# Reshaping a nanobody against a phage protein

The target is a phage protein from Eubacteriales, and the sequence used here may be a single domain of it.

Target sequence: MTIYVLHGYADGLIDPIANTDYEKVYEAMKTAYENALDGVTQEDSDREYSFLEGWSATAVVHGEWKEWQIARLEV

The binder is a nanobody of 124 residues, numbered sequentially along the chain rather than by an antibody scheme.

Starting nanobody: DVQLVESGGGLVHPGGSLRLSCAASGRTSSIRKMGWFRQAPGKDREFVAAIRWDDGKTYYADSVQGRFTISRDNDKNSVYLQMNSLKPEDTAVYYCAAAAFYYDGGYPIVGVYWGRGTQVTVSS

A model of the two together, with the target as the first chain:
């Protein structure tokens, strides 16, 4: 059985989010990324190293590095 | 875990150059990204430059683009920051940082690790 697990580091290890549906895990990652960047402007240098991809996301917010990744596991 | 040690900081006149080094140790095979941040007194820490380990893609803050160059040495698990045309506003403590992805007992882990920093002072 394939499960997808969102894991990451954002002010410490995050609680993982697991589902058999990739899209639900991706939406959780996207939501976490967007929430981390809430209030950060386009001219903020933090935007220069913040991006969302299909299997990972990186956010830099006030000089703090936040990182997410979706792992694919067979159980 | 990953440990990061910066070196190469110092005092330099405006227009001068410095080369910072960051040596990684510990779980270094798990490193996927490394970068440099800086913090001036009384200001928030800010992004400077980063390099992606798998393809060597580089990223720079607008304030340093064209003056600073990040590079890596995979054999030594090290990154470097060549800083040219230094200005007084570049004065800060420079921190090395790394993102590592690995499995511990089958569990996926993301770690973000920071060095202790090295002081760069650009002064007349």
């Amino acid at each position: 059985m394939t499960i997808y697990v969102l894991h990451g580091y954002a002010d410490g290890l995050i609680d993982p989010i697991a589902n058999t549906d990739y899209e639900k895990v991706y939406e959780a990652m996207k939501t976490a990324y967007e929430n981390a960047l809430d209030g950060v402007t386009q001219e903020d240098s933090d935007r220069e190293y913040s991006f969302l991809e299909g299997w990972s996301a990186t956010a830099v917010v006030h000089g703090e590095w936040k990182e997410w990744q979706i792992a694919r596991l067979e159980v | 875990d990953v440990q990061l040690v910066e070196s190469g900081g110092g005092l330099v006149h405006p227009g001068g150059s410095l080369r910072l080094s960051c040596a990684a140790s510990g779980r270094t095979s798990s490193i996927r990204k490394m970068g440099w941040f800086r913090q001036a007194p009384g200001k928030d820490r800010e992004f400077v430059a980063a390099i992606r380990w798998d393809d060597g893609k580089t990223y720079y803050a607008d304030s340093v683009q064209g003056r600073f160059t990040i590079s890596r040495d995979n054999d030594k698990n090290s990154v470097y920051l060549q800083m040219n045309s230094l200005k007084p506003e570049d004065t800060a403590v420079y921190y090395c940082a790394a993102a590592a992805f690995y499995y511990d007992g089958g569990y996926p882990i993301v770690g973000v690790y920071w060095g202790r920093g090295t002081q760069v002072t650009v002064s007349s």

The site is mostly a face of β-strands, including the target's His7, Tyr9, Trp65, Glu67 and Gln69, flanked by helical Tyr49 and loop residue Phe51. The nanobody meets it with its framework and all three binding loops, CDR1 to CDR3.

All structures and binding outcomes here are computed, not measured. Each variant is compared with its parent, the best design so far, and every replacement is in the binder.

## Glycine 35 to lysine, tyrosine 103 to glutamate

Which way does this pair shift affinity? Downward; predicted affinity drops sharply.

In the parent, CDR1's Gly35 grazes the target's Trp65, and CDR3's Tyr103 brushes the target's Ala71 and Leu73. The variant puts charges beside these largely nonpolar groups and cannot be placed reliably on the target. Either replacement could be responsible.

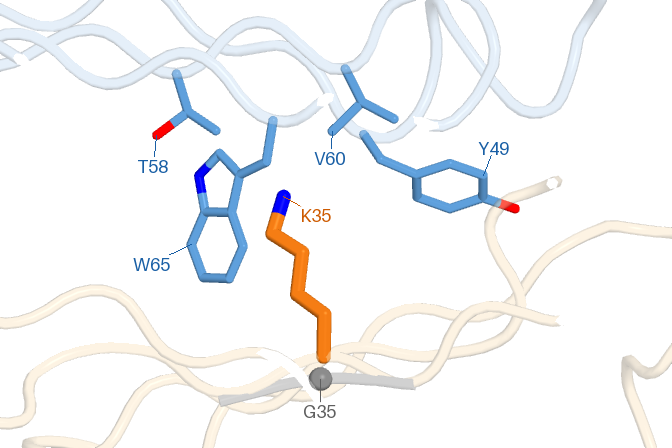
Glycine 35 to lysine near the target's Tyr49, Thr58, Val60 and Trp65, with the old side chain gray, the new one orange and target residues blue. Only one of the repeated predictions is pictured each time, with dashes for its possible hydrogen bonds; some don't hold up in repeat predictions, and the text doesn't count them.

## Alanine 50 to proline

Is this replacement an upgrade? No, it is predicted to be a major downgrade.

Ala50 in CDR2 rests against the target's Tyr49, whereas proline makes no lasting contact. The binder's Phe101 also leaves the target's Glu67. Proline lacks a backbone NH and restricts the chain, so it may distort this part of the nanobody.

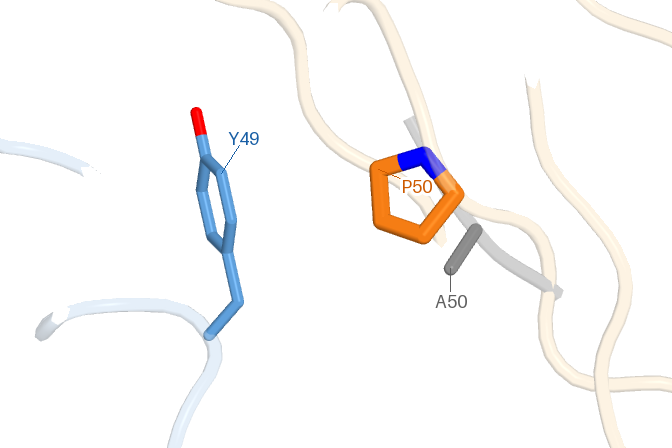
Alanine 50 to proline, with the target's Tyr49.

## Glycine 35 to leucine, alanine 99 to asparagine, isoleucine 109 to valine

Say we make all three: gain, loss or no real change? A large predicted loss.

The parent's Gly35 and Ala99 lie by the target's Trp65, with Ala99 also against Glu67, while its Ile109 skims the target's His7 and Leu13. The variant finds no convincing binding position. Enlarging two small residues beside the tryptophan could crowd it, though no replacement is isolated here.

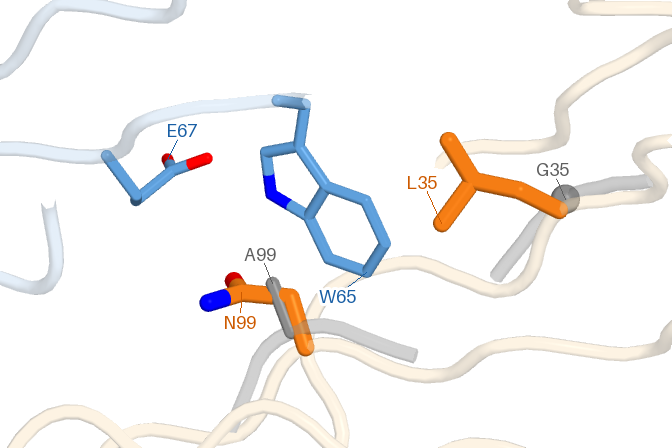
Alanine 99 to asparagine and glycine 35 to leucine, with the target's Trp65 and Glu67.

## Tyrosine 59 to arginine

What does this replacement do to affinity? Predicted affinity decreases.

CDR2's Tyr59 lies against the target's Tyr49 and Phe51. Arginine keeps only Tyr49 in this variant. A flat ring probably suits this aromatic patch better than a flexible, charged chain does.

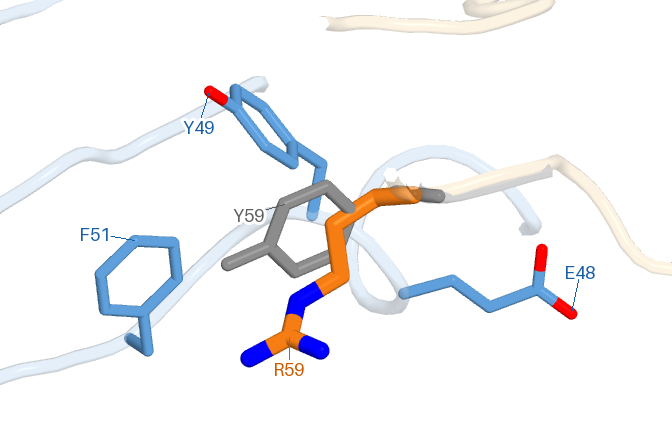
Tyrosine 59 to arginine, with the target's Glu48, Tyr49 and Phe51.

## Proline 108 to isoleucine, isoleucine 109 to methionine

Do these CDR3 replacements strengthen the binder's hold? No, modelled binding gets much weaker.

Pro108 touches the target's His7 and Ala71, but isoleucine keeps only His7. Next door, Met109 retains a faint touch on the target's Leu13 and loses the one on His7. The loop seems to fit less closely, though the blame cannot be divided.

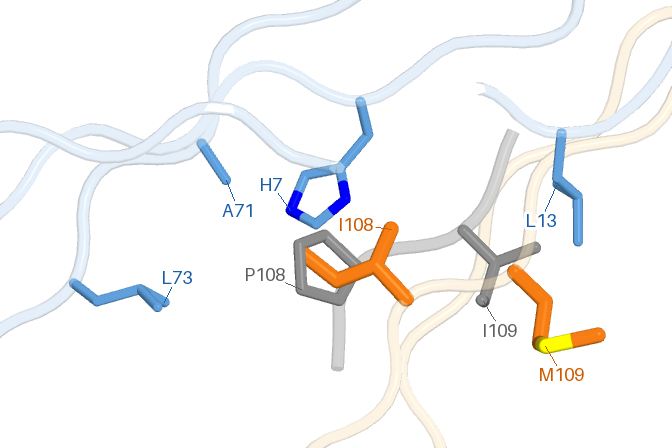
Proline 108 to isoleucine and isoleucine 109 to methionine, with the target's His7, Leu13, Ala71 and Leu73.

## Lysine 33 to tyrosine, tyrosine 59 to phenylalanine, valine 110 to leucine

Is this variant affinity-enhancing, affinity-reducing or neutral? Strongly affinity-reducing, by prediction.

The parent's Lys33, in CDR1, hydrogen-bonds to the target's Thr58, leans on Trp65 and forms a salt bridge with Glu67. Its Tyr59 meets the target's aromatic patch, and its Val110 sits over the target's His7, Gly8, Tyr9 and Glu67. No dependable complex emerges for the variant. Losing the lysine's charge is one plausible cause among three simultaneous changes.

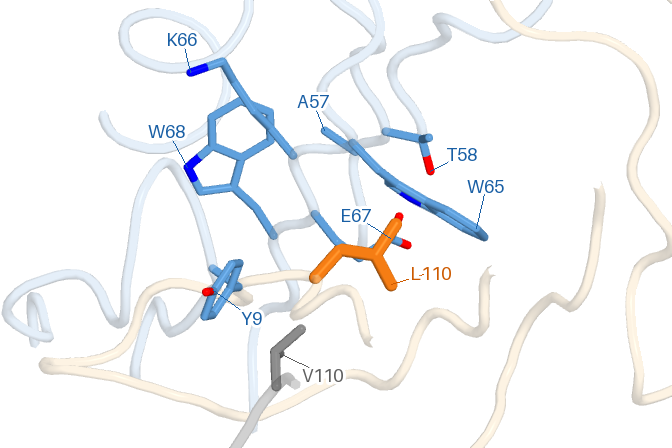
Valine 110 to leucine, laid onto the parent's pose, with target residues including Tyr9, Trp65, Glu67 and Trp68.

## Phenylalanine 101 to isoleucine

In which direction does this move affinity? Downward; affinity is expected to drop.

CDR3's Phe101 spans the target's Glu67 and Gln69, while isoleucine reaches only Gln69. The binder's Tyr59 also slips off the target's Phe51. The shorter side chain, branched close to the backbone, may be an awkward fit here.

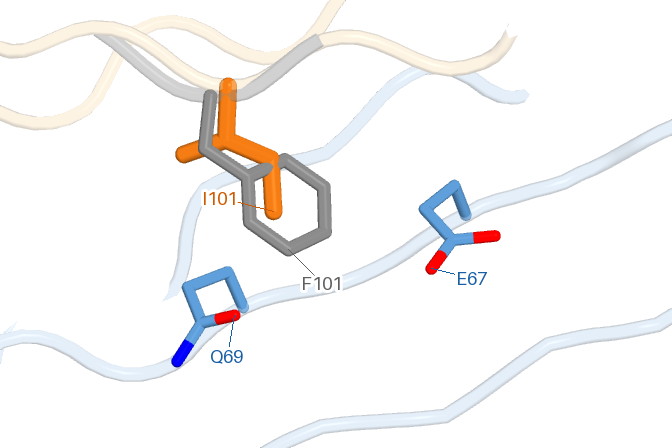
Phenylalanine 101 to isoleucine, with the target's Glu67 and Gln69.

## Phenylalanine 101 to histidine

Is histidine an upgrade? No, the prediction is more of a sidegrade.

His101 stays against the target's Gln69 and hydrogen-bonds to both Gln69 and Glu67. Those bonds may simply offset the lost nonpolar contact and the cost of drawing polar groups out of water. The parent keeps its phenylalanine.

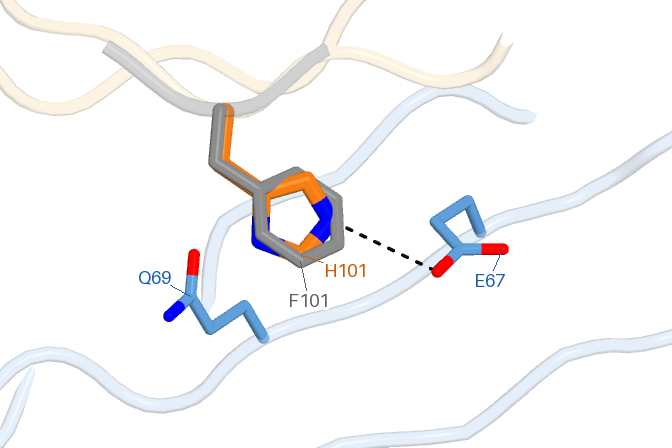
Phenylalanine 101 to histidine, with the target's Glu67 and Gln69.

## Lysine 33 to leucine

Does this bring a gain, a loss or no real change? A heavy loss in predicted binding.

With this replacement alone, the nanobody has no trustworthy placement. Leucine offers a nonpolar surface for the target's Trp65, but cannot hydrogen-bond to Thr58 or pair with Glu67. The lysine's charged tip therefore looks important, consistent with the earlier variant carrying tyrosine here.

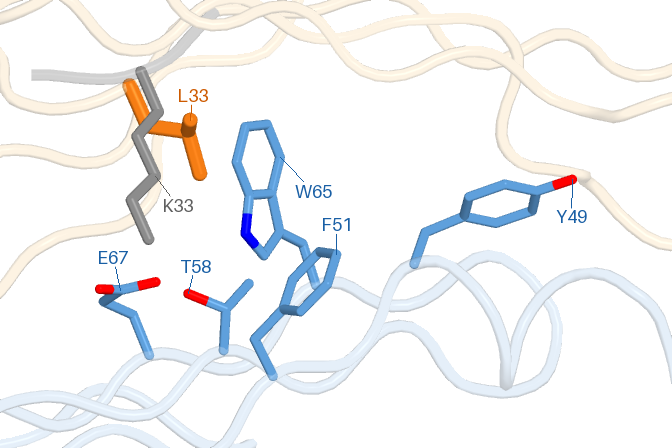
Lysine 33 to leucine, with the target's Tyr49, Phe51, Thr58, Trp65 and Glu67.

## Glycine 35 to histidine

How does this affect affinity? Computed affinity decreases steeply.

Glycine only grazes the target's Trp65, yet histidine leaves the binding position unresolved. Glycine's value probably lies in the room it leaves for the tryptophan, which would also fit the lysine and leucine variants.

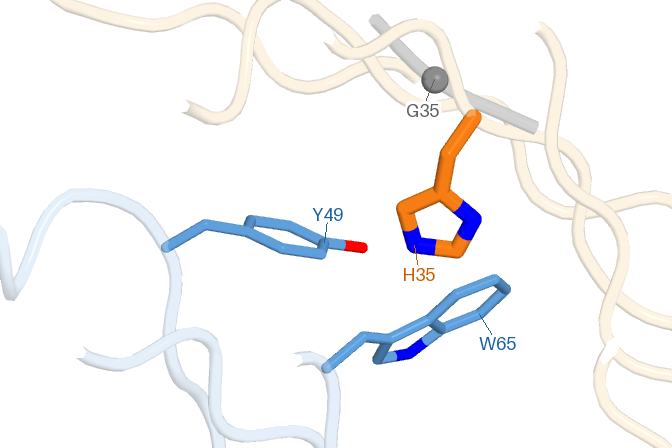
Glycine 35 to histidine, with the target's Tyr49 and Trp65.

## Glycine 111 to isoleucine

Does this tighten the binder's grip? Yes, it is predicted to strengthen binding.

Gly111 in CDR3 has no consistent contact, whereas isoleucine settles against the target's Tyr9. Covering that ring with a nonpolar side chain apparently outweighs the binder's Ala99 losing touch with the target's Glu67. This variant becomes the parent.

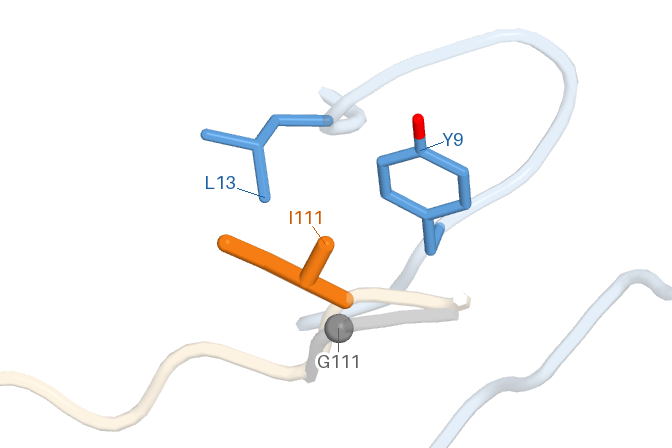
Glycine 111 to isoleucine, with the target's Tyr9 and Leu13.

## Glycine 35 to asparagine, alanine 97 to isoleucine, isoleucine 109 to methionine

Does this trio enhance affinity, reduce it or leave it alone? The prediction is a severe reduction.

The parent's Gly35 and Ala97 border the target's Trp65, and its Ile109 now rests on the target's Leu13. The variant cannot be positioned with confidence. Crowding around the tryptophan is again a reasonable guess, although methionine may contribute.

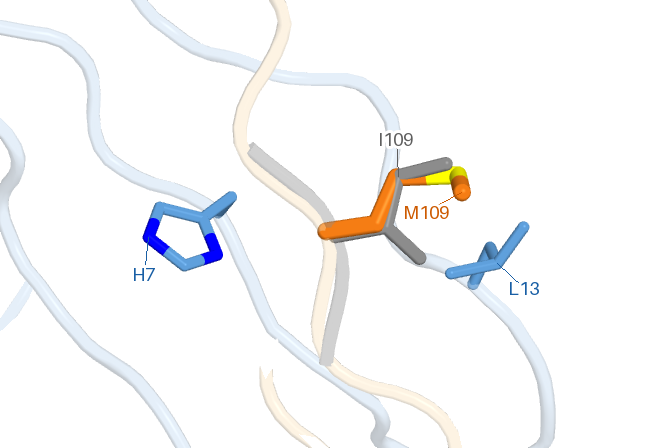
Isoleucine 109 to methionine, with the target's His7 and Leu13.

## Tyrosine 107 to asparagine, valine 110 to proline

Which way does affinity go with these two? Upward; predicted affinity rises.

Tyr107 has no stable contact, but asparagine hydrogen-bonds to the target's His7 and nestles against it and Leu73. Pro110 keeps valine's contacts with the target's His7, Gly8 and Glu67, adding Trp68 and Gln69.

Other binder residues adjust: Pro108 moves from the target's His7 to Gln69, Phe47 trades Glu48 for Val60, and Ala99 regains Glu67 as Phe101 leaves it. The new hydrogen bond and a stiffer loop could both help. The pair carries forward together.

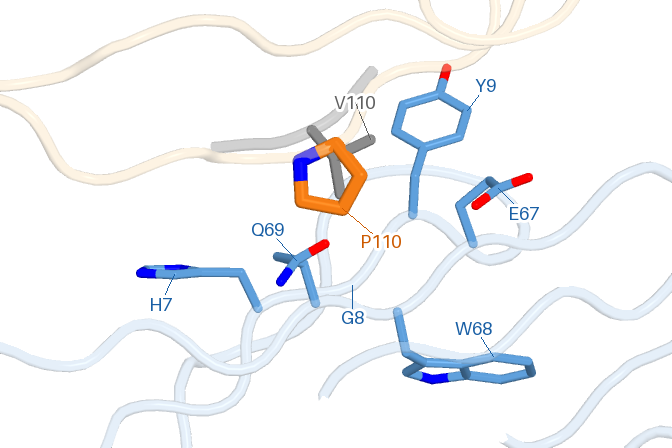
Valine 110 to proline, with the target's His7, Gly8, Tyr9, Glu67, Trp68 and Gln69.

## Valine 112 to alanine

Is this an upgrade? No, it is a steep downgrade in modelled binding.

CDR3's Val112 bridges the target's Tyr9 and Trp65, while alanine touches only Tyr9. Removing two methyl groups probably leaves a gap beside the tryptophan.

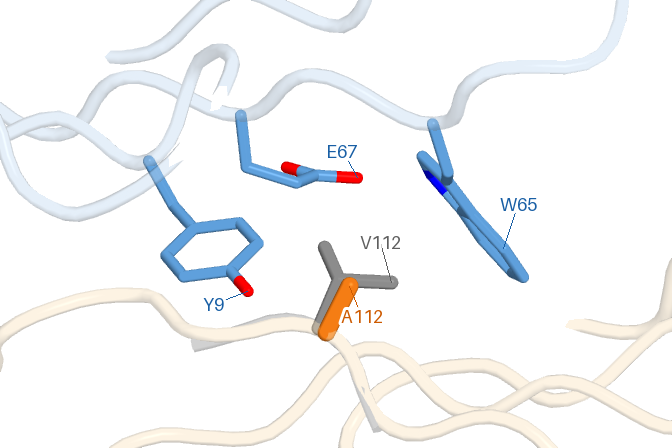
Valine 112 to alanine, with the target's Tyr9, Trp65 and Glu67.

## Serine 30 to tyrosine, phenylalanine 101 to leucine

Suppose we make both: gain, loss or no real change? No real change is predicted.

Neither residue at CDR1 position 30 engages the target. Phe101 by now touches only the target's Gln69, and leucine does the same. The binder's Lys33 loses its close packing with the target's Glu67, and its Arg45 loses a salt bridge to Glu64, at little apparent net cost. The parent stays.

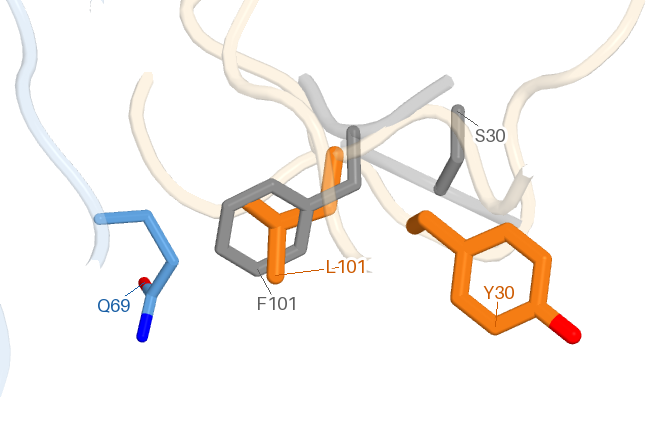
Phenylalanine 101 to leucine and serine 30 to tyrosine, with the target's Gln69.

## Tyrosine 59 to arginine, proline 110 to leucine

What is the effect on affinity? Predicted affinity decreases greatly.

This time arginine keeps the target's Tyr49 and Phe51. Leu110 holds the target's Gly8 and Glu67 but gives up His7, Trp68 and Gln69.

The binder's Phe101 and Pro108 pick up the target's His7, and its Tyr103 reaches Leu73. Meanwhile, Asn107 no longer nestles against His7, Phe47 leaves Val60 and Ala99 leaves Glu67. Leucine may unsettle the loop, but arginine was already unfavorable alone in an earlier parent.

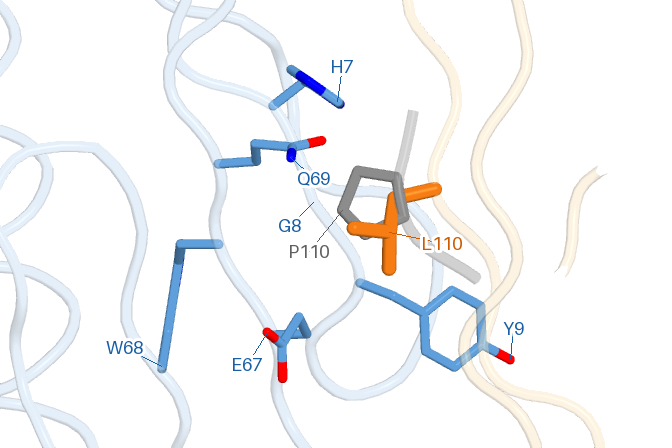
Proline 110 to leucine, with the target's His7, Gly8, Tyr9, Glu67, Trp68 and Gln69.

## Phenylalanine 101 to leucine, aspartate 104 to glutamate, proline 108 to isoleucine

Do these CDR3 replacements strengthen the hold? Yes, computed binding gets stronger.

Leu101 keeps the target's Gln69, Ile108 keeps Gln69 and Ala71, and position 104 still makes no regular contact. The binder's Lys33 loses packing against the target's Glu67 but retains the salt bridge, and its Pro110 leaves Trp68.

These contacts do not explain the improvement. Ile108 appeared earlier in a much poorer variant, so its value may depend on its neighbors. All three replacements are kept.

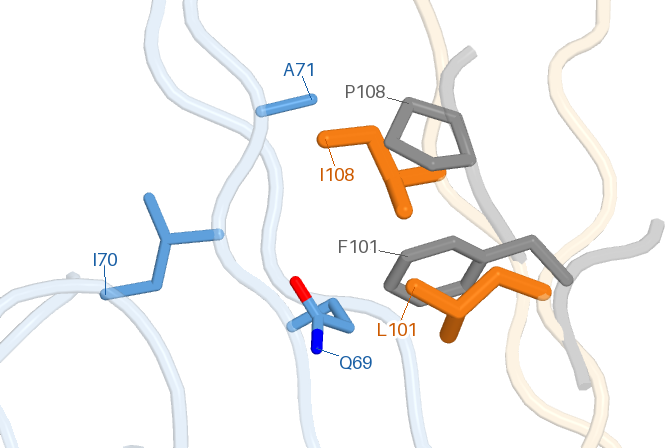
Proline 108 to isoleucine and phenylalanine 101 to leucine, with the target's Gln69, Ile70 and Ala71.

## What this target wants

That last variant is the best overall, with a confidently modelled interface and far better predicted binding than the start. Its changes all lie in CDR3: Leu101, Glu104, Asn107, Ile108, Pro110 and Ile111.

Final nanobody: DVQLVESGGGLVHPGGSLRLSCAASGRTSSIRKMGWFRQAPGKDREFVAAIRWDDGKTYYADSVQGRFTISRDNDKNSVYLQMNSLKPEDTAVYYCAAAALYYEGGNIIPIVYWGRGTQVTVSS

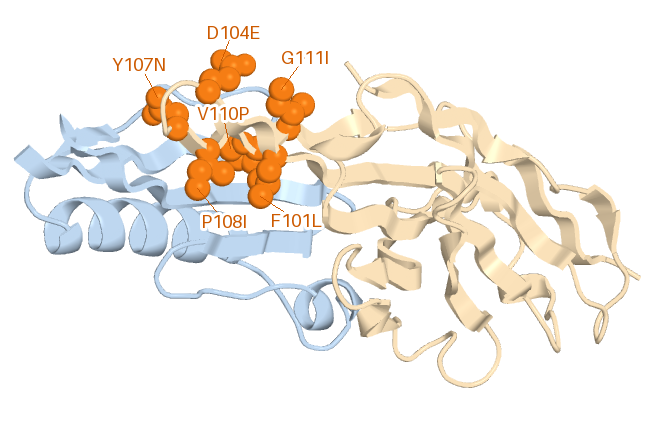
The final complex, with the target pale blue, the binder pale orange and side chains that differ from the start as orange spheres.

Around the target's Trp65, the predictions favor a close fit: glycine at binder position 35, valine at 112 and, on less direct evidence, alanines at 97 and 99. They favor lysine at 33 for the target's Thr58 and Glu67, and the binder's Ala50 and aromatic Tyr59 against the target's Tyr49 patch. The framework's Phe37, Arg45 and Phe47 also support the interface but were never varied.

Along CDR3, the predictions favor nonpolar isoleucine at 111 against the target's Tyr9. Hydrogen-bonding Asn107 and compact Pro110 are favored as a pair near the target's His7. Position 101 appears more tolerant, accepting phenylalanine, histidine or leucine by the target's Gln69 in the settings tried.

They argue against adding bulk at binder position 35, removing the charge at 33, shrinking 112, or placing proline at 50, arginine at 59 or isoleucine at 101.